Sequence changes in a minibinder designed against a bacterial cyclophilin-like domain-containing protein

Target sequence: MKIKISIEGGDVLTATMEDNSAARDFVSLLPITLEMNDFAGTEKAAGSLPKNLSTEDAPQGHKPEAGDLAHYAPWNNLAAFYKADKYAGGLVLLGRIDGDPSALDIAYSITVTIEQLN

Starting binder (77 residues): KSLEEVLEEVREVFEKTRERIEEAKESGDDSSATLTAILEEGMQEASKILEDNGVSKSNSEVMLTLRSLDRELQDIM

Predicted starting complex, target first:
Amino acid sequence: MKIKISIEGGDVLTATMEDNSAARDFVSLLPITLEMNDFAGTEKAAGSLPKNLSTEDAPQGHKPEAGDLAHYAPWNNLAAFYKADKYAGGLVLLGRIDGDPSALDIAYSITVTIEQLN
Amino acid sequence: KSLEEVLEEVREVFEKTRERIEEAKESGDDSSATLTAILEEGMQEASKILEDNGVSKSNSEVMLTLRSLDRELQDIM
């Protein structure tokens, strides 16, 4: 399963989604447009998603790597990592950006439109 | 209330939650389940403050504040 992430006024990225409950629920929300802010110098973070994602099959947490597309369950939001960061409890891997995530490594907020590719 | 005043109430909740985590660690009652439950209670209180004041967590600036406070607590767990 692939998705397209279109940065307003910028690059287009694709990601390959994981086969887990949270990733399937996230895909069911698409298409979606999100404002994402830079957080910690490692990720773009959105506000809470319009519906909760199931984490019934998720591990307790995850250590993000560059290119990870993740869900932070405690606040029900989306995070897209362009650099590695420390382990976080409640972080659930949804998918991985194909290739270079560096288009996200900008200090200002971005607007992304995410849609299913098939 | 202004957004700044609401977020200050949220910060106070996280400060109390930090104290509870520290007390649990000092007393040796610091299993992952116990510390996670303490954090979850603080997050629920913060969410209620936001909801009672009409502040949406879908607002990305609000989310930055929540993530920052949460990360500070995760760092000591």
């Amino acid at each position: 399963m692939k998705i397209k992430i279109s940065i307003e006024g910028g690059d287009v990225l694709t990601a390959t989604m994981e086969d887990n409950s949270a990733a399937r629920d996230f895909v069911s929300l698409l298409p979606i447009t999100l404002e994402m802010n830079d957080f910690a110098g490692t990720e773009k973070a959105a506000g809470s998603l319009p519906k909760n994602l199931s984490t019934e099959d998720a591990p307790q947490g995850h250590k993000p790597e560059a290119g990870d597309l993740a869900h932070y369950a405690p606040w029900n939001n989306l995070a897209a990592f362009y650099k590695a960061d420390k382990y976080a409890g409640g972080l659930v891997l949804l998918g991985r950006i194909d290739g270079d995530p560096s288009a996200l490594d900008i200090a200002y907020s971005i607007t992304v439109t995410i849609e299913q590719l098939n | 209330k202004s957004l700044e005043e609401v977020l200050e109430e949220v910060r106070e909740v996280f400060e109390k939650t930090r104290e509870r985590i520290e007390e649990a660690k000092e007393s040796g009652d610091d299993s992952s389940a116990t510390l996670t439950a303490i954090l979850e209670e603080g997050m629920q209180e913060a969410s209620k403050i936001l909801e009672d004041n009409g502040v949406s967590k879908s607002n990305s600036e609000v989310m930055l504040t929540l993530r920052s406070l949460d990360r500070e607590l995760q760092d000591i767990m």

The site spanned target strands bearing Asn37, Phe39, Glu43 and Tyr72, and loops bearing Ser48, Pro74, Trp75, Asp85 and Lys86. The binder faced it mainly with helix 3, with further contacts from helices 1 and 2 and a loop. All structures, and all gains, losses and neutral effects, were computed estimates rather than measurements.

1. The first mutant carried S32T, in helix 2, where the serine had no steady contact with the target. The predicted consequence for complex formation was negligible. Threonine formed no steady contact either, so its extra methyl group probably had little to act on. The starting design was retained.

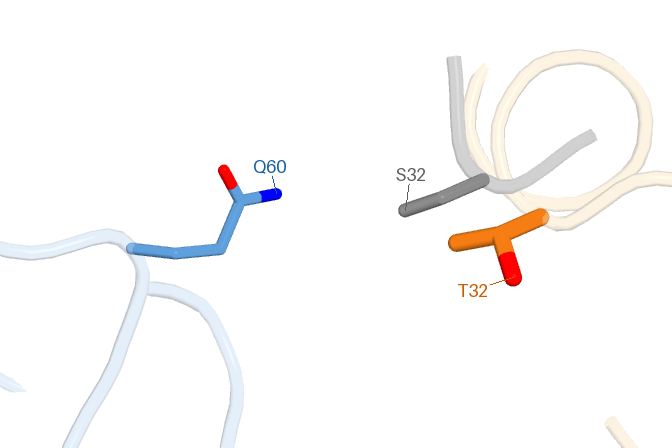
S32T, with the old side chain in gray, the new one in orange and target Gln60 in blue. These views use one predicted model apiece and draw its polar contacts as dashes; only those that persist from model to model count as bonds in the text.

2. E61P and L66N were combined in helix 3, where Glu61 had grazed target Asn37 and Leu66 had rested against target Trp75. With both applied, predicted binding was greatly reduced, and they were dropped. No reliable bound arrangement emerged. Proline may have distorted the helix, or polar asparagine may have suited the tryptophan ring poorly; the two effects could not be separated.

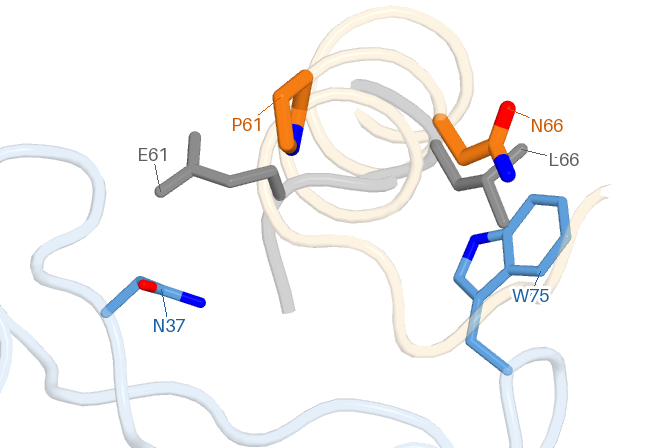
E61P and L66N, with target Asn37 and Trp75.

3. S68M replaced a helix 3 serine at the edge of target Phe39. This mutant showed poorer predicted binding and was set aside. Despite its length, methionine also only brushed the ring, so the contacts did not explain the loss.

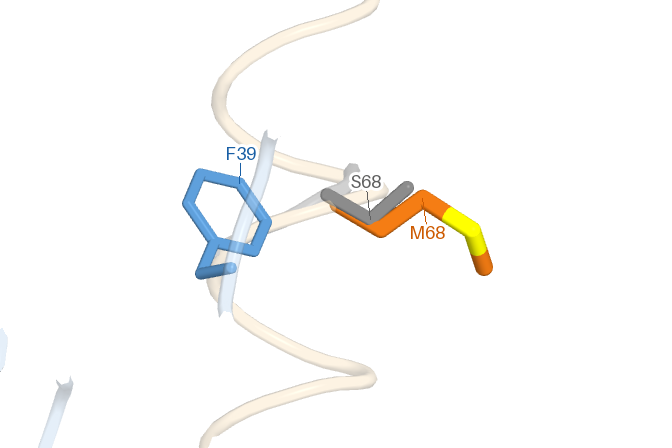
S68M, with target Phe39.

4. S58A altered a loop serine that had lightly touched target Gly47 and Ser48, while S60G altered a helix 3 serine hydrogen-bonded to target Asn37. Once both were made, the modelled interaction was strengthened, giving the best design so far. Ala58 formed a backbone hydrogen bond to target Ser48, whereas Gly60 lost the bonds to Asn37. The smaller residues may have let the loop settle more favorably, but neither change was tested alone.

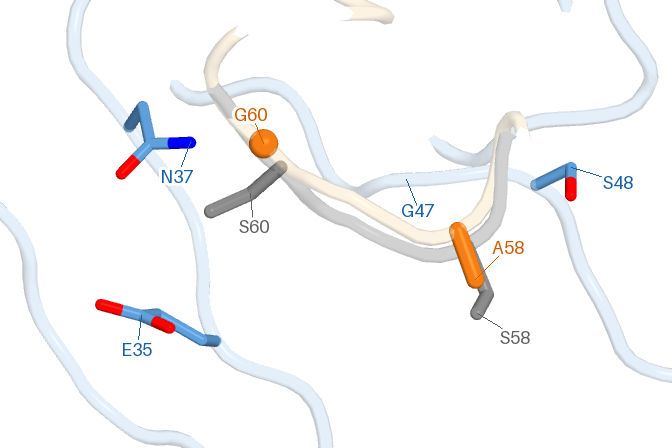
S58A and S60G, with target Glu35, Asn37, Gly47 and Ser48.

5. K57L changed a loop lysine whose backbone was hydrogen-bonded to that of target Ser48. The computed result was a loss of binding relative to the best design so far, and lysine was kept. Leucine preserved the backbone bond and lay against target Trp75, but binder Arg67 lost its contact with that ring. The new hydrophobic contact may have disturbed the neighboring packing.

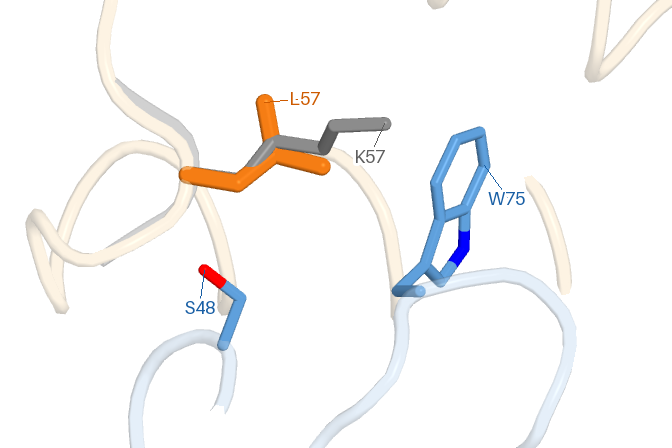
K57L, with target Ser48 and Trp75.

6. S68V changed the helix 3 serine bordering target Phe39. With valine in place, binding was predicted to be reduced, and the change was discarded. Valine scarcely reached Phe39, while binder Arg67 lost contact with target Trp75 and binder Gln74 lost its hydrogen bond to the target Gly89 backbone. Together with S68M, this suggested that hydrophobic bulk was unhelpful here.

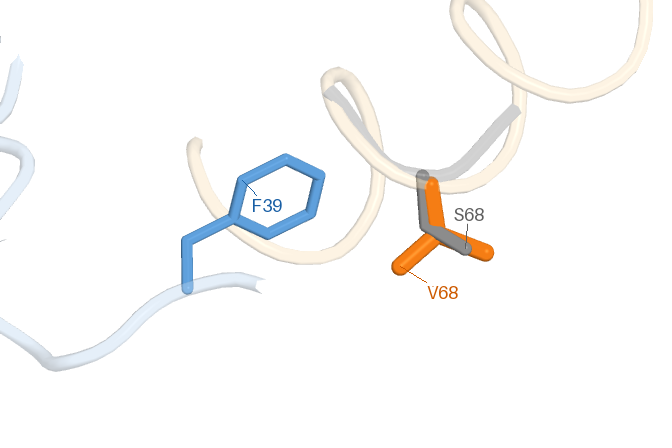
S68V, with target Phe39.

7. A58L was paired with R67W. Loop residue Ala58 had bonded through its backbone to target Ser48; Arg67, in helix 3, had lain against target Phe39, Tyr72 and Trp75 and formed a salt bridge with Glu43. The mutant showed far poorer predicted binding and was rejected. It could not be placed confidently on the target. Tryptophan could not have supplied the salt bridge, and leucine may have crowded the loop; either might have been responsible.

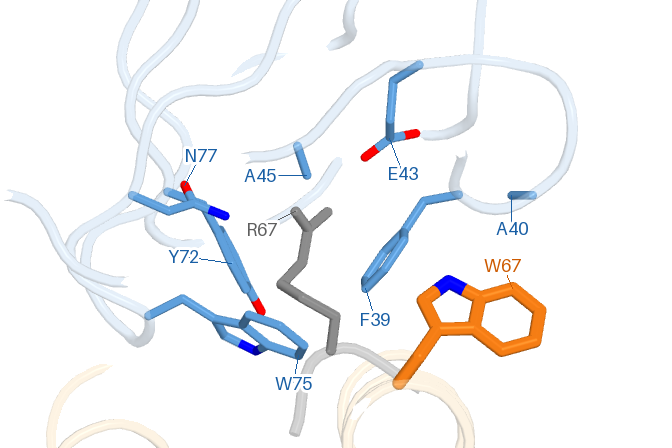
R67W, with target Phe39, Ala40, Glu43, Ala45, Tyr72, Trp75 and Asn77.

8. S47A, at a helix 2 serine that skimmed target Trp75, was combined with K57L, at the lysine backbone-bonded to target Ser48. Once these were made, the modelled interaction was weakened, and neither was kept. Ala47 remained marginal, and Leu57 again met Trp75 as binder Arg67 lost it. The resemblance to K57L alone suggested that leucine accounted for the decline.

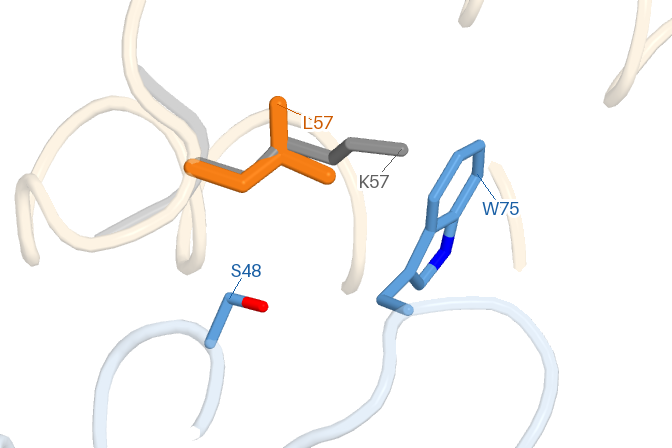
K57L, with target Ser48 and Trp75.

9. K57R and D70L came next. Lys57 had made the backbone bond to target Ser48, and Asp70, in helix 3, had both touched and hydrogen-bonded to target Tyr72 and Trp75. The predicted effect was a large loss of binding, and the pair was discarded. Arg57 kept the backbone bond. Leu70 contacted target Pro74 and Trp75 but lost both hydrogen bonds, although the binder Leu66 backbone gained one to Trp75. Removal of the carboxylate was the likelier cause, though it was not isolated.

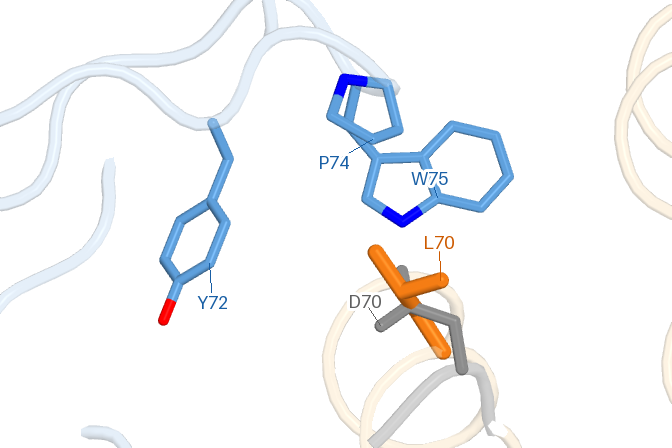
D70L, with target Tyr72, Pro74 and Trp75.

10. R71Q and D75A neutralized two helix 3 residues. Arg71 had touched target Phe39 and paired with Asp85 near the like-charged Lys86, while binder Asp75 had paired with that lysine. With both applied, predicted binding was roughly maintained, and the best design so far stood. Gln71 still touched Phe39, both salt bridges disappeared, and binder Met63 shifted toward target Asn37, Ala45 and Ala46. The bridges may have contributed little, or relief of the repulsion may have offset their loss.

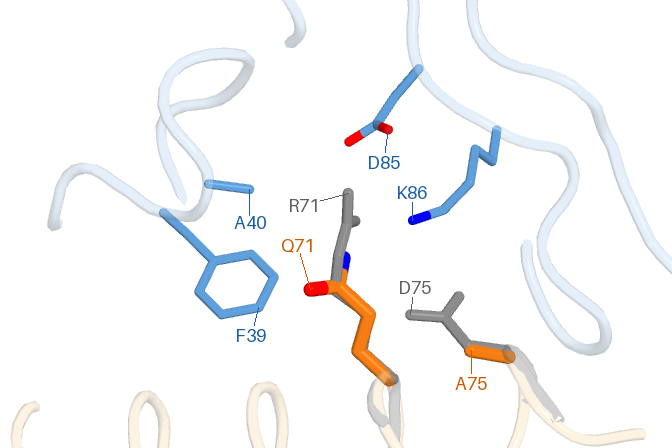
R71Q and D75A, with target Phe39, Ala40, Asp85 and Lys86.

11. R67I replaced the arginine that linked target Glu43 with the aromatic Phe39, Tyr72 and Trp75. The mutant showed poorer computed binding and was not adopted. Of those partners, isoleucine kept only Phe39, which binder Ser68 now also contacted. A short, branched side chain apparently lacked the reach and charge that suited this position.

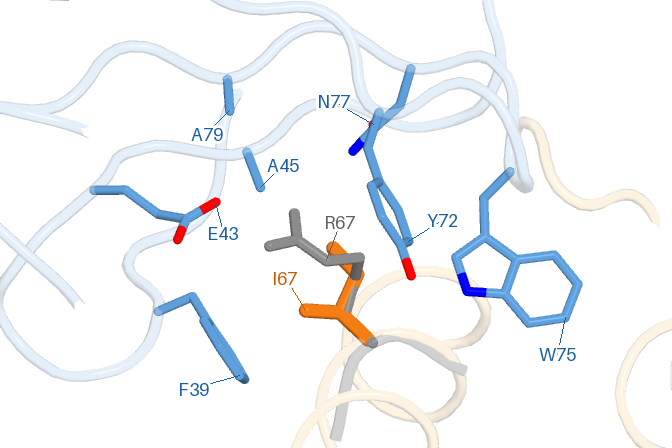
R67I, with target Phe39, Glu43, Ala45, Tyr72, Trp75, Asn77 and Ala79.

12. A58L and S68E altered the loop alanine bonded to target Ser48 and the serine beside target Phe39. Once they were made, the predicted interaction was severely undermined, and both were dropped. No dependable complex was obtained. The same had happened with the other A58L mutant, hinting at limited room in the loop, although glutamate at position 68 could also have contributed.

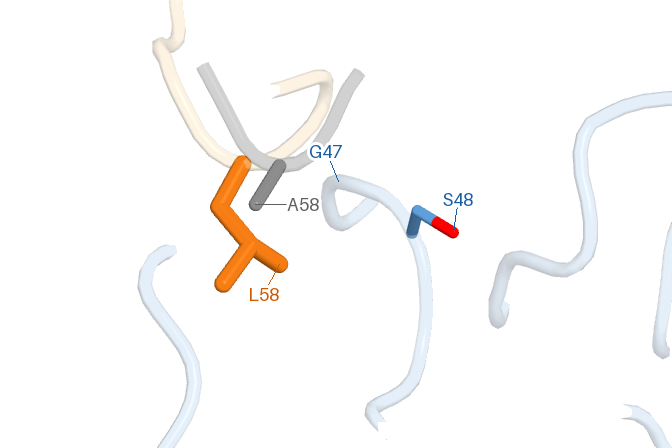
A58L, with target Gly47 and Ser48.

13. M43R replaced a helix 2 methionine lying against target Pro74 and Trp75. The predicted consequence was a gain in binding, and this became the best design so far. Arginine kept both contacts and added a hydrogen bond to target Tyr72. Binder Phe14 left Trp75, and binder Met63 moved from target Ser48 and Trp75 to Ala45 and Ala46. The gain plausibly arose because arginine's aliphatic stem stood in for methionine while its polar tip reached a new partner.

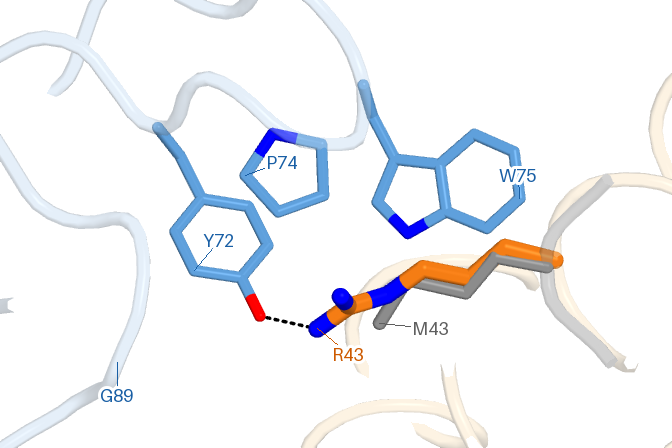
M43R, with target Tyr72, Pro74, Trp75 and Gly89.

14. R67Y was made in this new background, where Arg67 contacted target Phe39 and Tyr72 and paired with Glu43. With the change applied, expected binding was sharply reduced, and arginine was retained. Tyrosine touched target Phe39, Glu43, Ala45, Tyr72 and Asn77 and hydrogen-bonded to Glu43, which also gained a salt bridge from binder Arg71. The broader contact apparently could not replace a positive charge delivered from position 67.

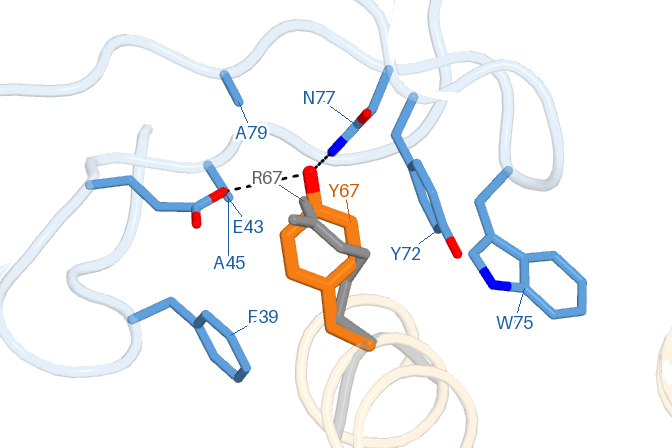
R67Y, with target Phe39, Glu43, Ala45, Tyr72, Trp75, Asn77 and Ala79.

15. K57A was combined with D70Y. Lys57 now touched target Trp75 as well as bonding to Ser48, and binder Asp70 was hydrogen-bonded to target Tyr72 and Trp75. The mutant showed weaker predicted binding and was set aside. Ala57 kept only the backbone bond. Tyr70 lay against target Tyr72, Pro74 and Trp75 without hydrogen bonds, and binder Arg43 switched its bond from Tyr72 to the Pro74 backbone. Disruption of this polar network probably mattered, although the loss of lysine might have too.

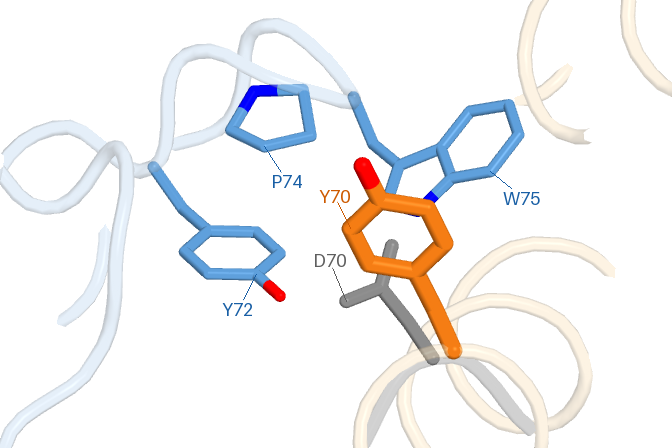
D70Y, with target Tyr72, Pro74 and Trp75.

16. L64R replaced a helix 3 leucine resting on target Asn37 and Phe39. Once it was made, the modelled interaction remained about as strong as in the best design so far, and the change was not carried forward. Arginine kept the Asn37 contact but exchanged Phe39 for a hydrogen bond to the target Asp38 backbone, apparently an even trade.

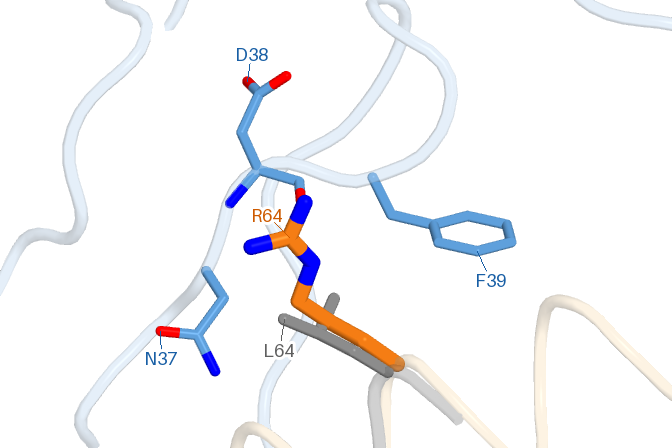
L64R, with target Asn37, Asp38 and Phe39.

The best design overall carried S58A, S60G and M43R. It was predicted to bind far better than the starting binder, and its interface was modelled with confidence.

Final sequence: KSLEEVLEEVREVFEKTRERIEEAKESGDDSSATLTAILEEGRQEASKILEDNGVSKANGEVMLTLRSLDRELQDIM

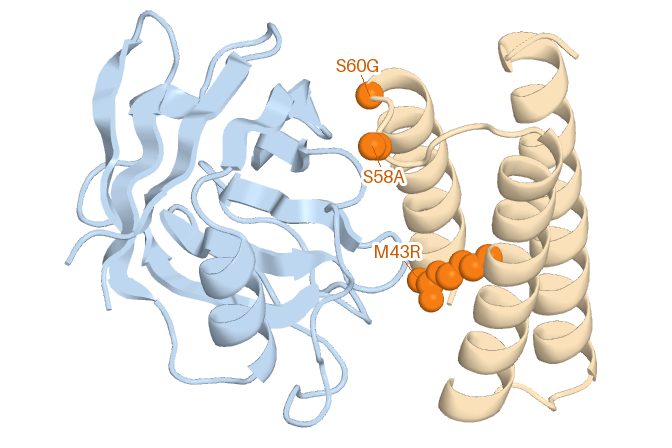
The final complex, with the target in pale blue, the binder in pale orange and side chains differing from the start as orange spheres.

Overall, the predictions favored a binder that covered the target's aromatic residues while also supplying polar partners. The clearest preference was for arginine at binder position 67, lying along target Phe39 and Tyr72 and pairing with Glu43. Arginine was also favored at 43, where it combined packing on target Pro74 and Trp75 with a hydrogen bond to Tyr72, and lysine was preferred to leucine at 57. Paired changes suggested, less firmly, aspartate at 70 to bond with target Tyr72 and Trp75, and small residues at 58 and 60. Binder Met63 and Leu66 supplied hydrophobic contact and Gln74 supplied hydrogen bonds, but none was varied alone. Positions 32 and 64, and 71 and 75 together, tolerated the substitutions tried.

The predictions disfavored uncharged replacements for binder Arg67 and hydrophobic bulk at 68. They also disfavored the double mutants containing leucine at 58, leucine or tyrosine at 70, or proline at 61 with asparagine at 66.